Side-chain replacements in a nanobody against a DUF4258 domain-containing protein

The surface covered by the nanobody lay mainly across the β-strands of a DUF4258 domain-containing protein from the DPANN group, and mixed hydrophobic with charged side chains. All structures and outcomes described here were computed, with binding judged at the predicted interface, and none was measured.

Target sequence: MDVSEALSIIKRGLKKEIVESKHFLDQCRDRNLEPASVREVLINNDLLGILEQDTDLYKILFFYEQRKDLNIILKILPDKRLRLVTLFPCYSERRKR

Starting nanobody: QVQLVESGGGLVQAGGSLRLSCAASGNIYSIIQMGWYRQTPGSQRELVATIDLRGSGYAGNTNYVDSVKGRFTISGDNAKNTVYLQMSSLKPEDTAVYYCNLWQVDRRTFEVEFYWGQGTQVTVSS

Backbone model:
Amino acid sequence: MDVSEALSIIKRGLKKEIVESKHFLDQCRDRNLEPASVREVLINNDLLGILEQDTDLYKILFFYEQRKDLNIILKILPDKRLRLVTLFPCYSERRKR
Amino acid sequence: QVQLVESGGGLVQAGGSLRLSCAASGNIYSIIQMGWYRQTPGSQRELVATIDLRGSGYAGNTNYVDSVKGRFTISGDNAKNTVYLQMSSLKPEDTAVYYCNLWQVDRRTFEVEFYWGQGTQVTVSS
């Protein structure tokens, strides 16, 4: 699946029922982030980057104003729902926005 | 299961250099990140450096804690699932046990798996 098609599926999937893994929820809690707020940022803003890690598994870089840049790993499920797998910071220099 | 084997630690004088290596073997699927952490007695493990072995395409596939920037360089060999930490201009405060870490996603469950090496001691004398 090309990146453009994947991005379209991901943006639509973020607006539907999603599967949130324990690790994703733990990372949100440990960083004092609400999962719903992370999801809203992903829906409403342009992504800084997207990389296919494996079949239907994507690493997405995005800006979260109070947290610097964050990575989220998500899986596109066979039924096109998303599984949010984990979240972790990017410590690299920020791109100009 | 994944095994991480670290090497390259030891005793070195301040201002000296060491190169750590960490090789991953076993059931390697989709590596999210590999990296180095360090720990002194009585403290939590702290991040030193991370690398995305598969990745480029946006700024920075490597990350460093501020205290080591310009002195340490993380690099990797994706074909060997191996990462290296080149440590230069070593200071006594760099003395610690250095641990290799690997994050991957299980291909069947899509859950994150974490693996740690046994650690390698780095001691920097004045």

Residues are numbered sequentially along each chain, without an antibody numbering scheme. Replacements always refer to the binder, and most fell in its CDR loops. Each variant was made from the running best, initially the starting design, and compared with it.

1. The variant with Q33T in CDR1 and R107Y and F114T in CDR3 showed poorer predicted binding and was set aside. Binder R107 had formed a salt bridge with target D54, F114 had rested against target H23, and Q33 had grazed target F88. The variant could not be placed reliably. Losing the charge pair or the ring may have mattered, but the effects were inseparable.

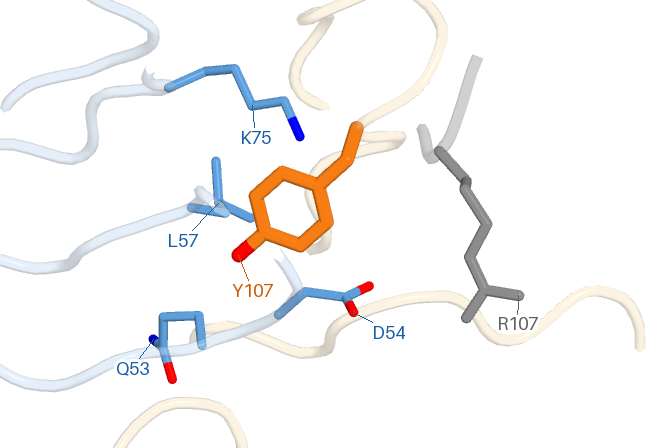
R107Y near target D54 and K75, with the variant laid onto the earlier pose (old side chain gray, new orange, target residues blue). Only one of the repeated predictions is pictured each time, with dashes for its possible hydrogen bonds; the text counts only contacts that most of the models share.

2. With S30R and I31L in CDR1, G55W in CDR2 and V105D in CDR3, the binder's predicted hold loosened. Binder S30 had lain against target D54, I31 had brushed target Q53, and G55 had lacked a steady partner. V105 had contacted the target's hydrophobic L57 and V85, where a carboxylate would probably be costly to bury. No dependable pose emerged to confirm this.

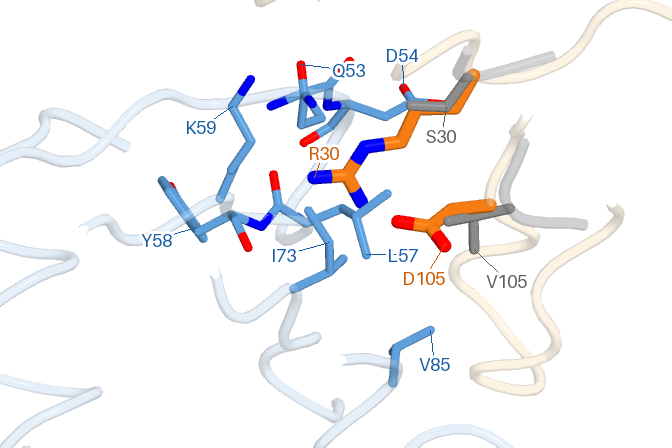
V105D and S30R, overlaid on the earlier pose, near target D54, L57 and V85.

3. For S30R, V105T and F114Y together, the predicted call was worse, and the pose was uncertain. Threonine kept the shape of binder V105 but made it more polar, arginine added bulk beside target D54, and tyrosine added a hydroxyl near target H23. None could be singled out.

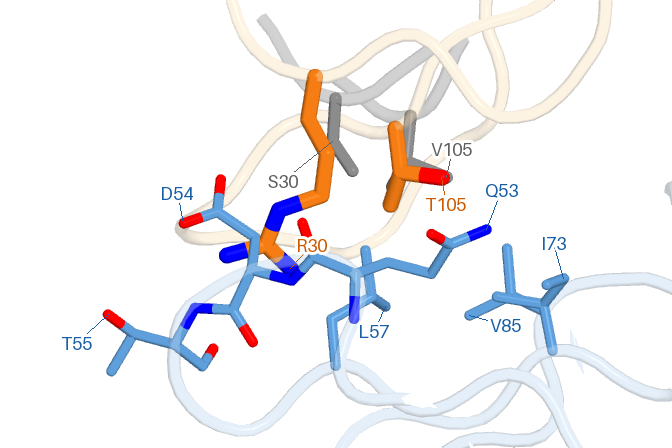
S30R and V105T, overlaid on the earlier pose, near target D54, L57 and V85.

4. The A59L variant, altered in CDR2, showed essentially unchanged predicted binding. Neither alanine nor leucine contacted the target steadily, so the extra hydrophobic surface apparently had nothing to cover. The starting design remained the running best.

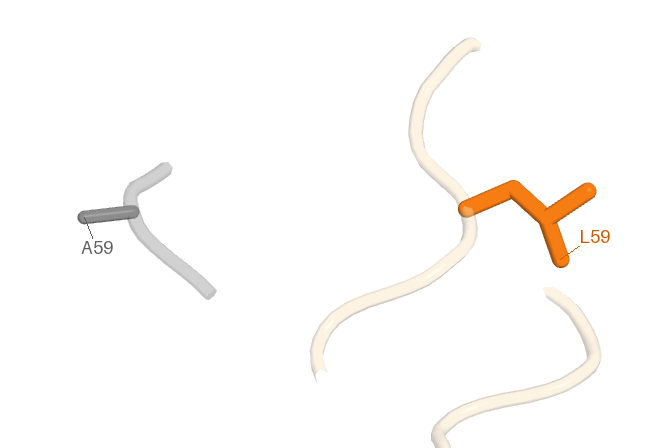
A59L, with the old binder laid onto the new pose and no target residue close enough to draw.

5. With F114Y alone, the predicted hold tightened, and this variant became the running best. Tyrosine kept the ring contact with target H23 and added a hydrogen bond to it, which probably explained the gain. The setback in variant 3 thus seemed to stem from its other replacements.

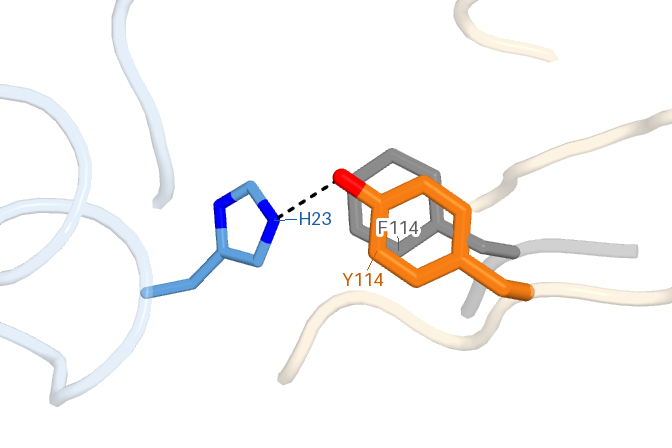
F114Y beside target H23.

6. For V112P in CDR3, the predicted call was worse. Binder V112 had sat against target H23 and T86, and the variant had no trustworthy pose. Proline restricts the backbone and removes its amide hydrogen, which this version of the loop may have accommodated poorly.

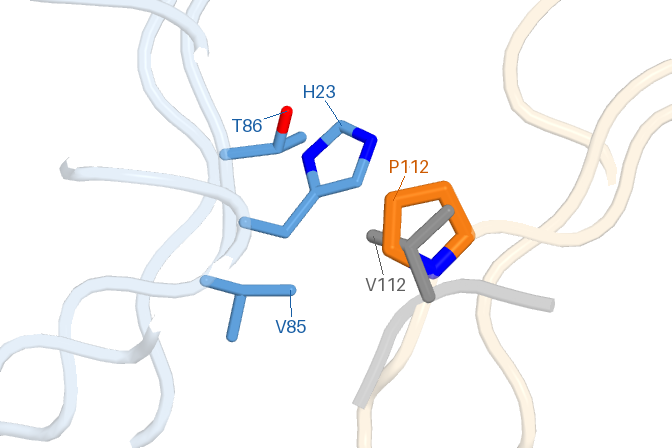
V112P beside target H23, V85 and T86.

7. The E111V variant, also in CDR3, showed far poorer predicted binding and could not be positioned with confidence. Valine could not maintain the salt bridge from binder E111 to target R83, on which this design may have relied.

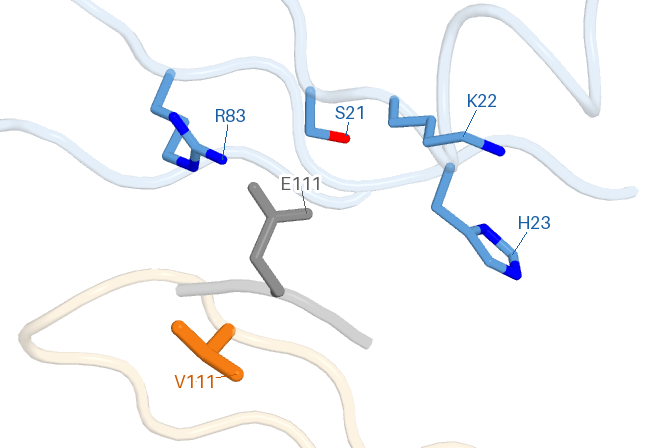
E111V, overlaid on the earlier pose, near target H23 and R83.

8. With D52R and Y58G in CDR2 and F110Y in CDR3, the predicted hold loosened sharply, leaving no reliable pose. Binder D52 had paired with target K59, so arginine risked repulsion. Glycine removed the ring that had met target L61, while tyrosine added a hydroxyl where F110 had lain along target K75 and R83. Any of these could have contributed.

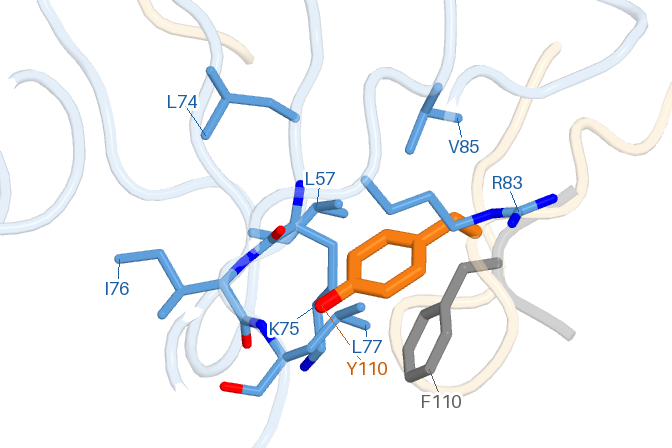
F110Y, overlaid on the earlier pose, near target K75 and R83.

9. For D52L, G55S and S56K in CDR2 with Y114E in CDR3, the predicted call was far worse, and the placement was unresolved. The replacements removed both the acid paired with target K59 and the ring bonded to target H23, plausibly a costly combination. Binder G55 had lacked a steady contact, and S56 had only skimmed target L51.

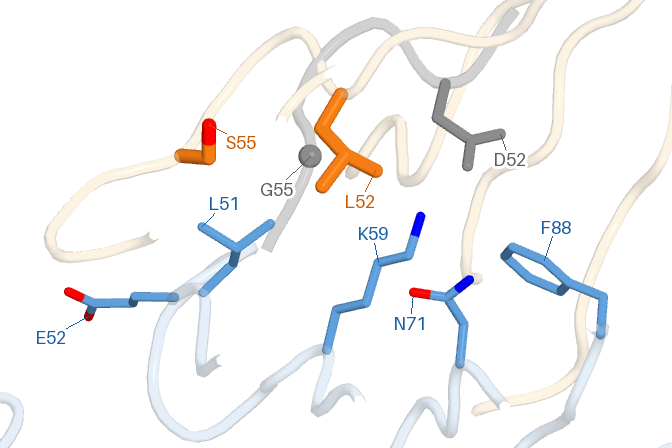
D52L and G55S near target L51, E52 and K59.

10. The Q33D variant showed poorer predicted binding, with an uncertain pose. Binder Q33 had made only marginal contact with target F88, so the contacts offered little explanation.

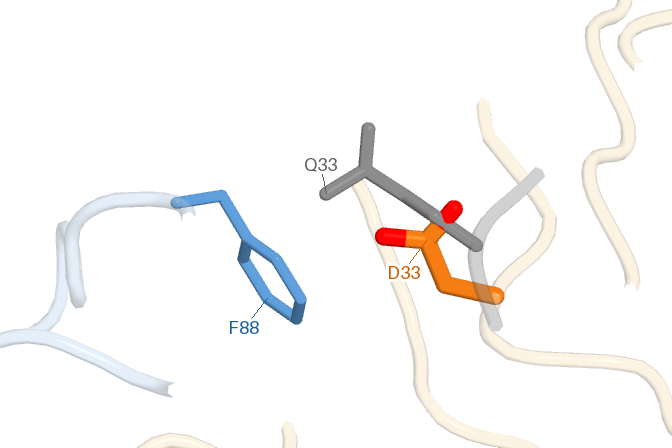
Q33D beside target F88.

11. With Y58N, the predicted hold loosened greatly, and no convincing pose remained. Binder Y58 had rested on target L61, and the small, polar asparagine probably could not supply the same hydrophobic surface.

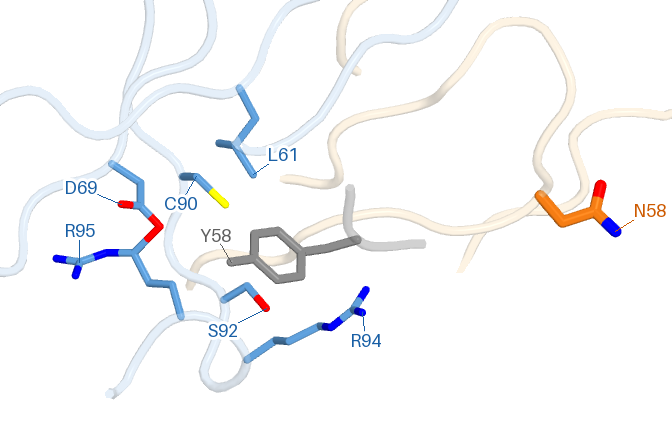
Y58N, overlaid on the earlier pose, near target L61, S92 and R94.

12. For Y29F and S30R in CDR1 together with Y58N, the predicted call was far worse, again without a dependable pose. Binder Y29 had lacked a steady partner, and S30 had lightly touched target Q53, D54 and L57. Y58N had been highly damaging alone, so little could be learned about its companions.

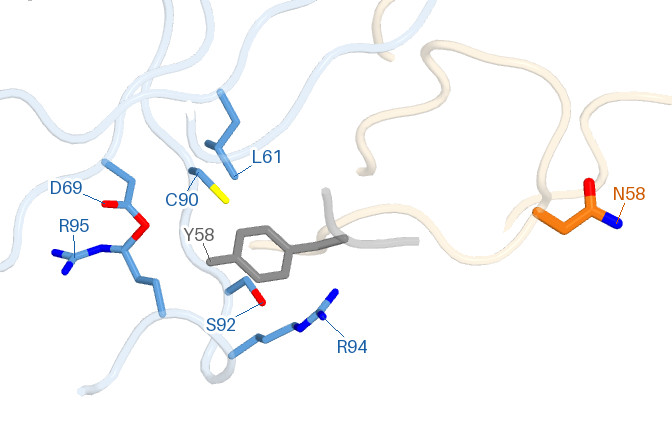
Y58N in the combined variant, overlaid on the earlier pose, near target L61 and R94.

13. The V112T variant showed far poorer predicted binding and could not be placed reliably. Threonine is close to valine in size but exchanges a methyl for a hydroxyl. This suggested that the spot against target H23 and T86 preferred a nonpolar side chain.

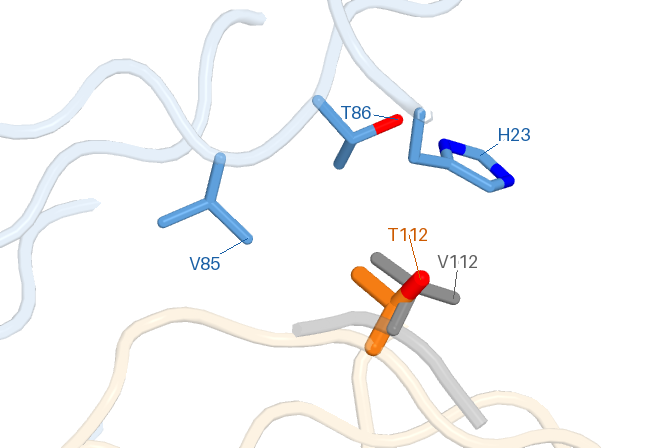
V112T, overlaid on the earlier pose, near target H23, V85 and T86.

14. With S56P in CDR2 and V105N and E111G in CDR3, the predicted hold loosened markedly, and the pose was indeterminate. Asparagine put a polar group where valine had met target L57 and V85, glycine gave up the salt bridge to target R83, and proline constrained the backbone near target L51. Their individual costs were unknown.

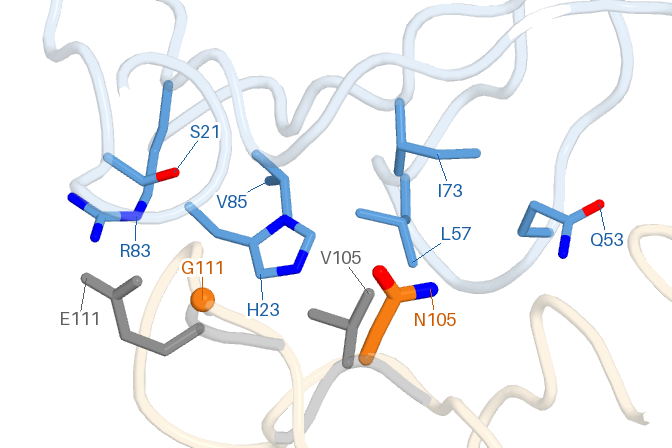
V105N and E111G, overlaid on the earlier pose, near target L57, R83 and V85.

15. For I31L, Y58F, V105L and V112P, spread across all three CDRs, the predicted call was far worse. The backbone of binder I31 had hydrogen-bonded to target Q53, Y58 had met target L61, and the valines had contacted target L57, V85, H23 and T86. These sites stayed hydrophobic, so altered shape or the lost hydroxyl may have mattered, but no reliable pose showed how. Variant 5 remained the running best.

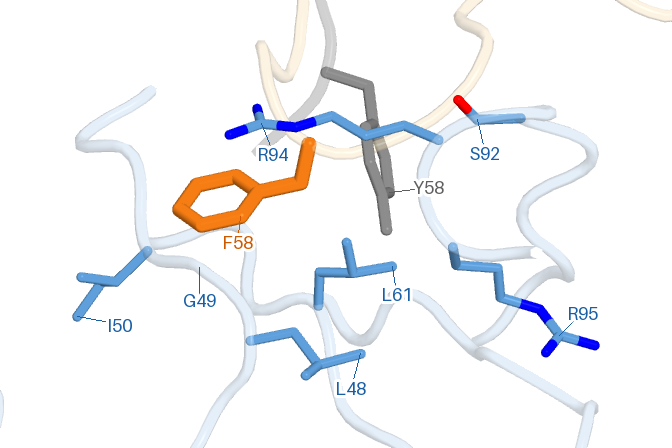
Y58F, overlaid on the earlier pose, near target I50 and L61.

16. The variant with S56I in CDR2 and F110D and V112P in CDR3 showed better predicted binding and became the running best. Where serine had just reached target L51, binder I56 lay against target G49, I50, L51, K59, I60 and L61. D110 kept the backbone hydrogen bond to target R83 and gained a salt bridge with target K75. P112 met target H23, V85 and T86. Since V112P had been unfavorable alone, the added hydrophobic contact and charge pair may have offset or accommodated it.

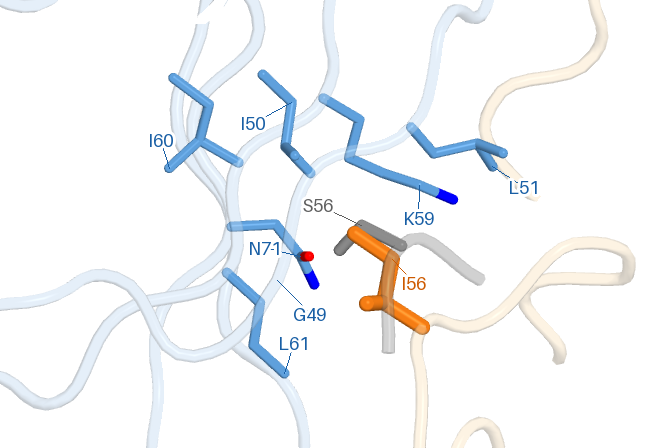
S56I among target I50, L51, K59 and L61.

17. With Q33D in CDR1 and W103M, R107N and E111V in CDR3, the predicted hold tightened, giving a new running best in a shifted pose. Binder D33 formed a salt bridge with target K59. N107 gave up arginine's salt bridge to target D54 but lay against D54 and L57, hydrogen-bonding to target K75 and the T55 backbone. M103 kept tryptophan's contact with target F88 but not T86, and V111, no longer paired with target R83, had no steady partner. Elsewhere, binder S30 and the I32 backbone gained hydrogen bonds to target D54 and K59, respectively, while bonds to target Q53 and E52 were lost. Q33D and E111V had each been unfavorable alone, so their effects appeared to depend on context. Binder D110, now paired with target R83, may have made E111 dispensable.

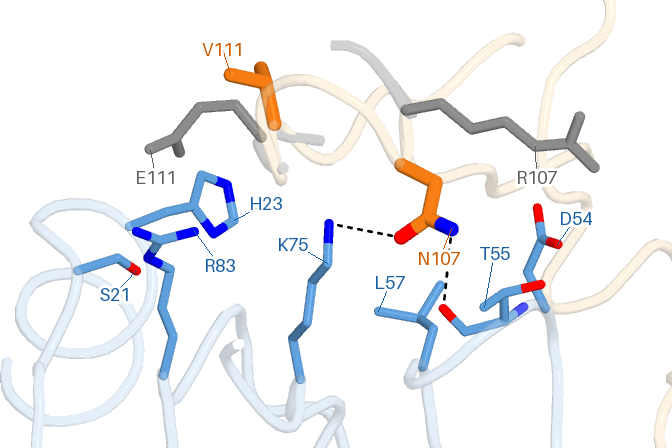
R107N and E111V near target D54, T55, K75 and R83.

18. For I32A in CDR1 with N107R and P112V in CDR3, the predicted call was far worse. The binder adopted a different pose. Binder I32 had contacted target Q53, K59, I73 and F88, whereas A32 met target H23. R107 traded asparagine's hydrogen bonds for a salt bridge with target D30, close to the like charge of target R29, and V112 moved from target H23 and T86 to I73. Losing the isoleucine and asparagine contacts may have unseated the binder, although no replacement was isolated.

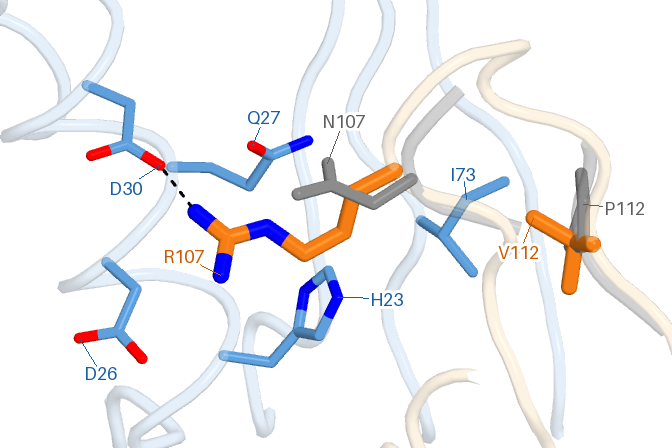
N107R and P112V, with the old binder laid onto the new pose, near target H23, D30 and I73.

Variant 17 was the best overall, with a confidently modelled interface and far better predicted binding than the start. It carried Q33D, S56I, W103M, R107N, F110D, E111V, V112P and F114Y.

Final nanobody: QVQLVESGGGLVQAGGSLRLSCAASGNIYSIIDMGWYRQTPGSQRELVATIDLRGIGYAGNTNYVDSVKGRFTISGDNAKNTVYLQMSSLKPEDTAVYYCNLMQVDNRTDVPEYYWGQGTQVTVSS

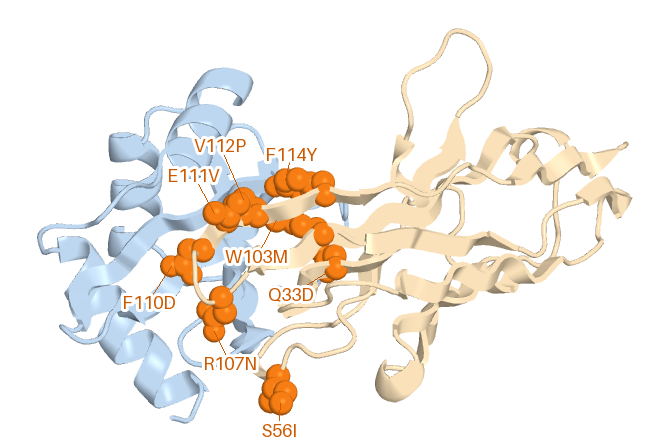
The final complex, with the target pale blue, the binder pale orange and side chains differing from the start as orange spheres.

The predictions favored hydrophobic contact over the target's strands, with binder I32 against target I73 and F88, M103 against F88, and V105 against L57 and V85. They also favored acids facing the target's basic residues: binder D33 and D52 at K59, and D110 at K75 and R83. A small amide at binder 107 suited target T55 and K75, while target H23 was best served by tyrosine at binder 114, the only gain isolated, with a nonpolar residue at 112. In the final CDR2, I56 and Y58 made backbone hydrogen bonds with target E52 and I50, and the tyrosine also reached target V3 and S4.

The predictions disfavored asparagine at binder 58 and threonine at 112. Variants that replaced D52 or V105, or introduced S30R, also fared poorly, though always with other changes present. Q33D, E111V and V112P were favored only in combination, so none should be transferred without the replacements that accompanied it.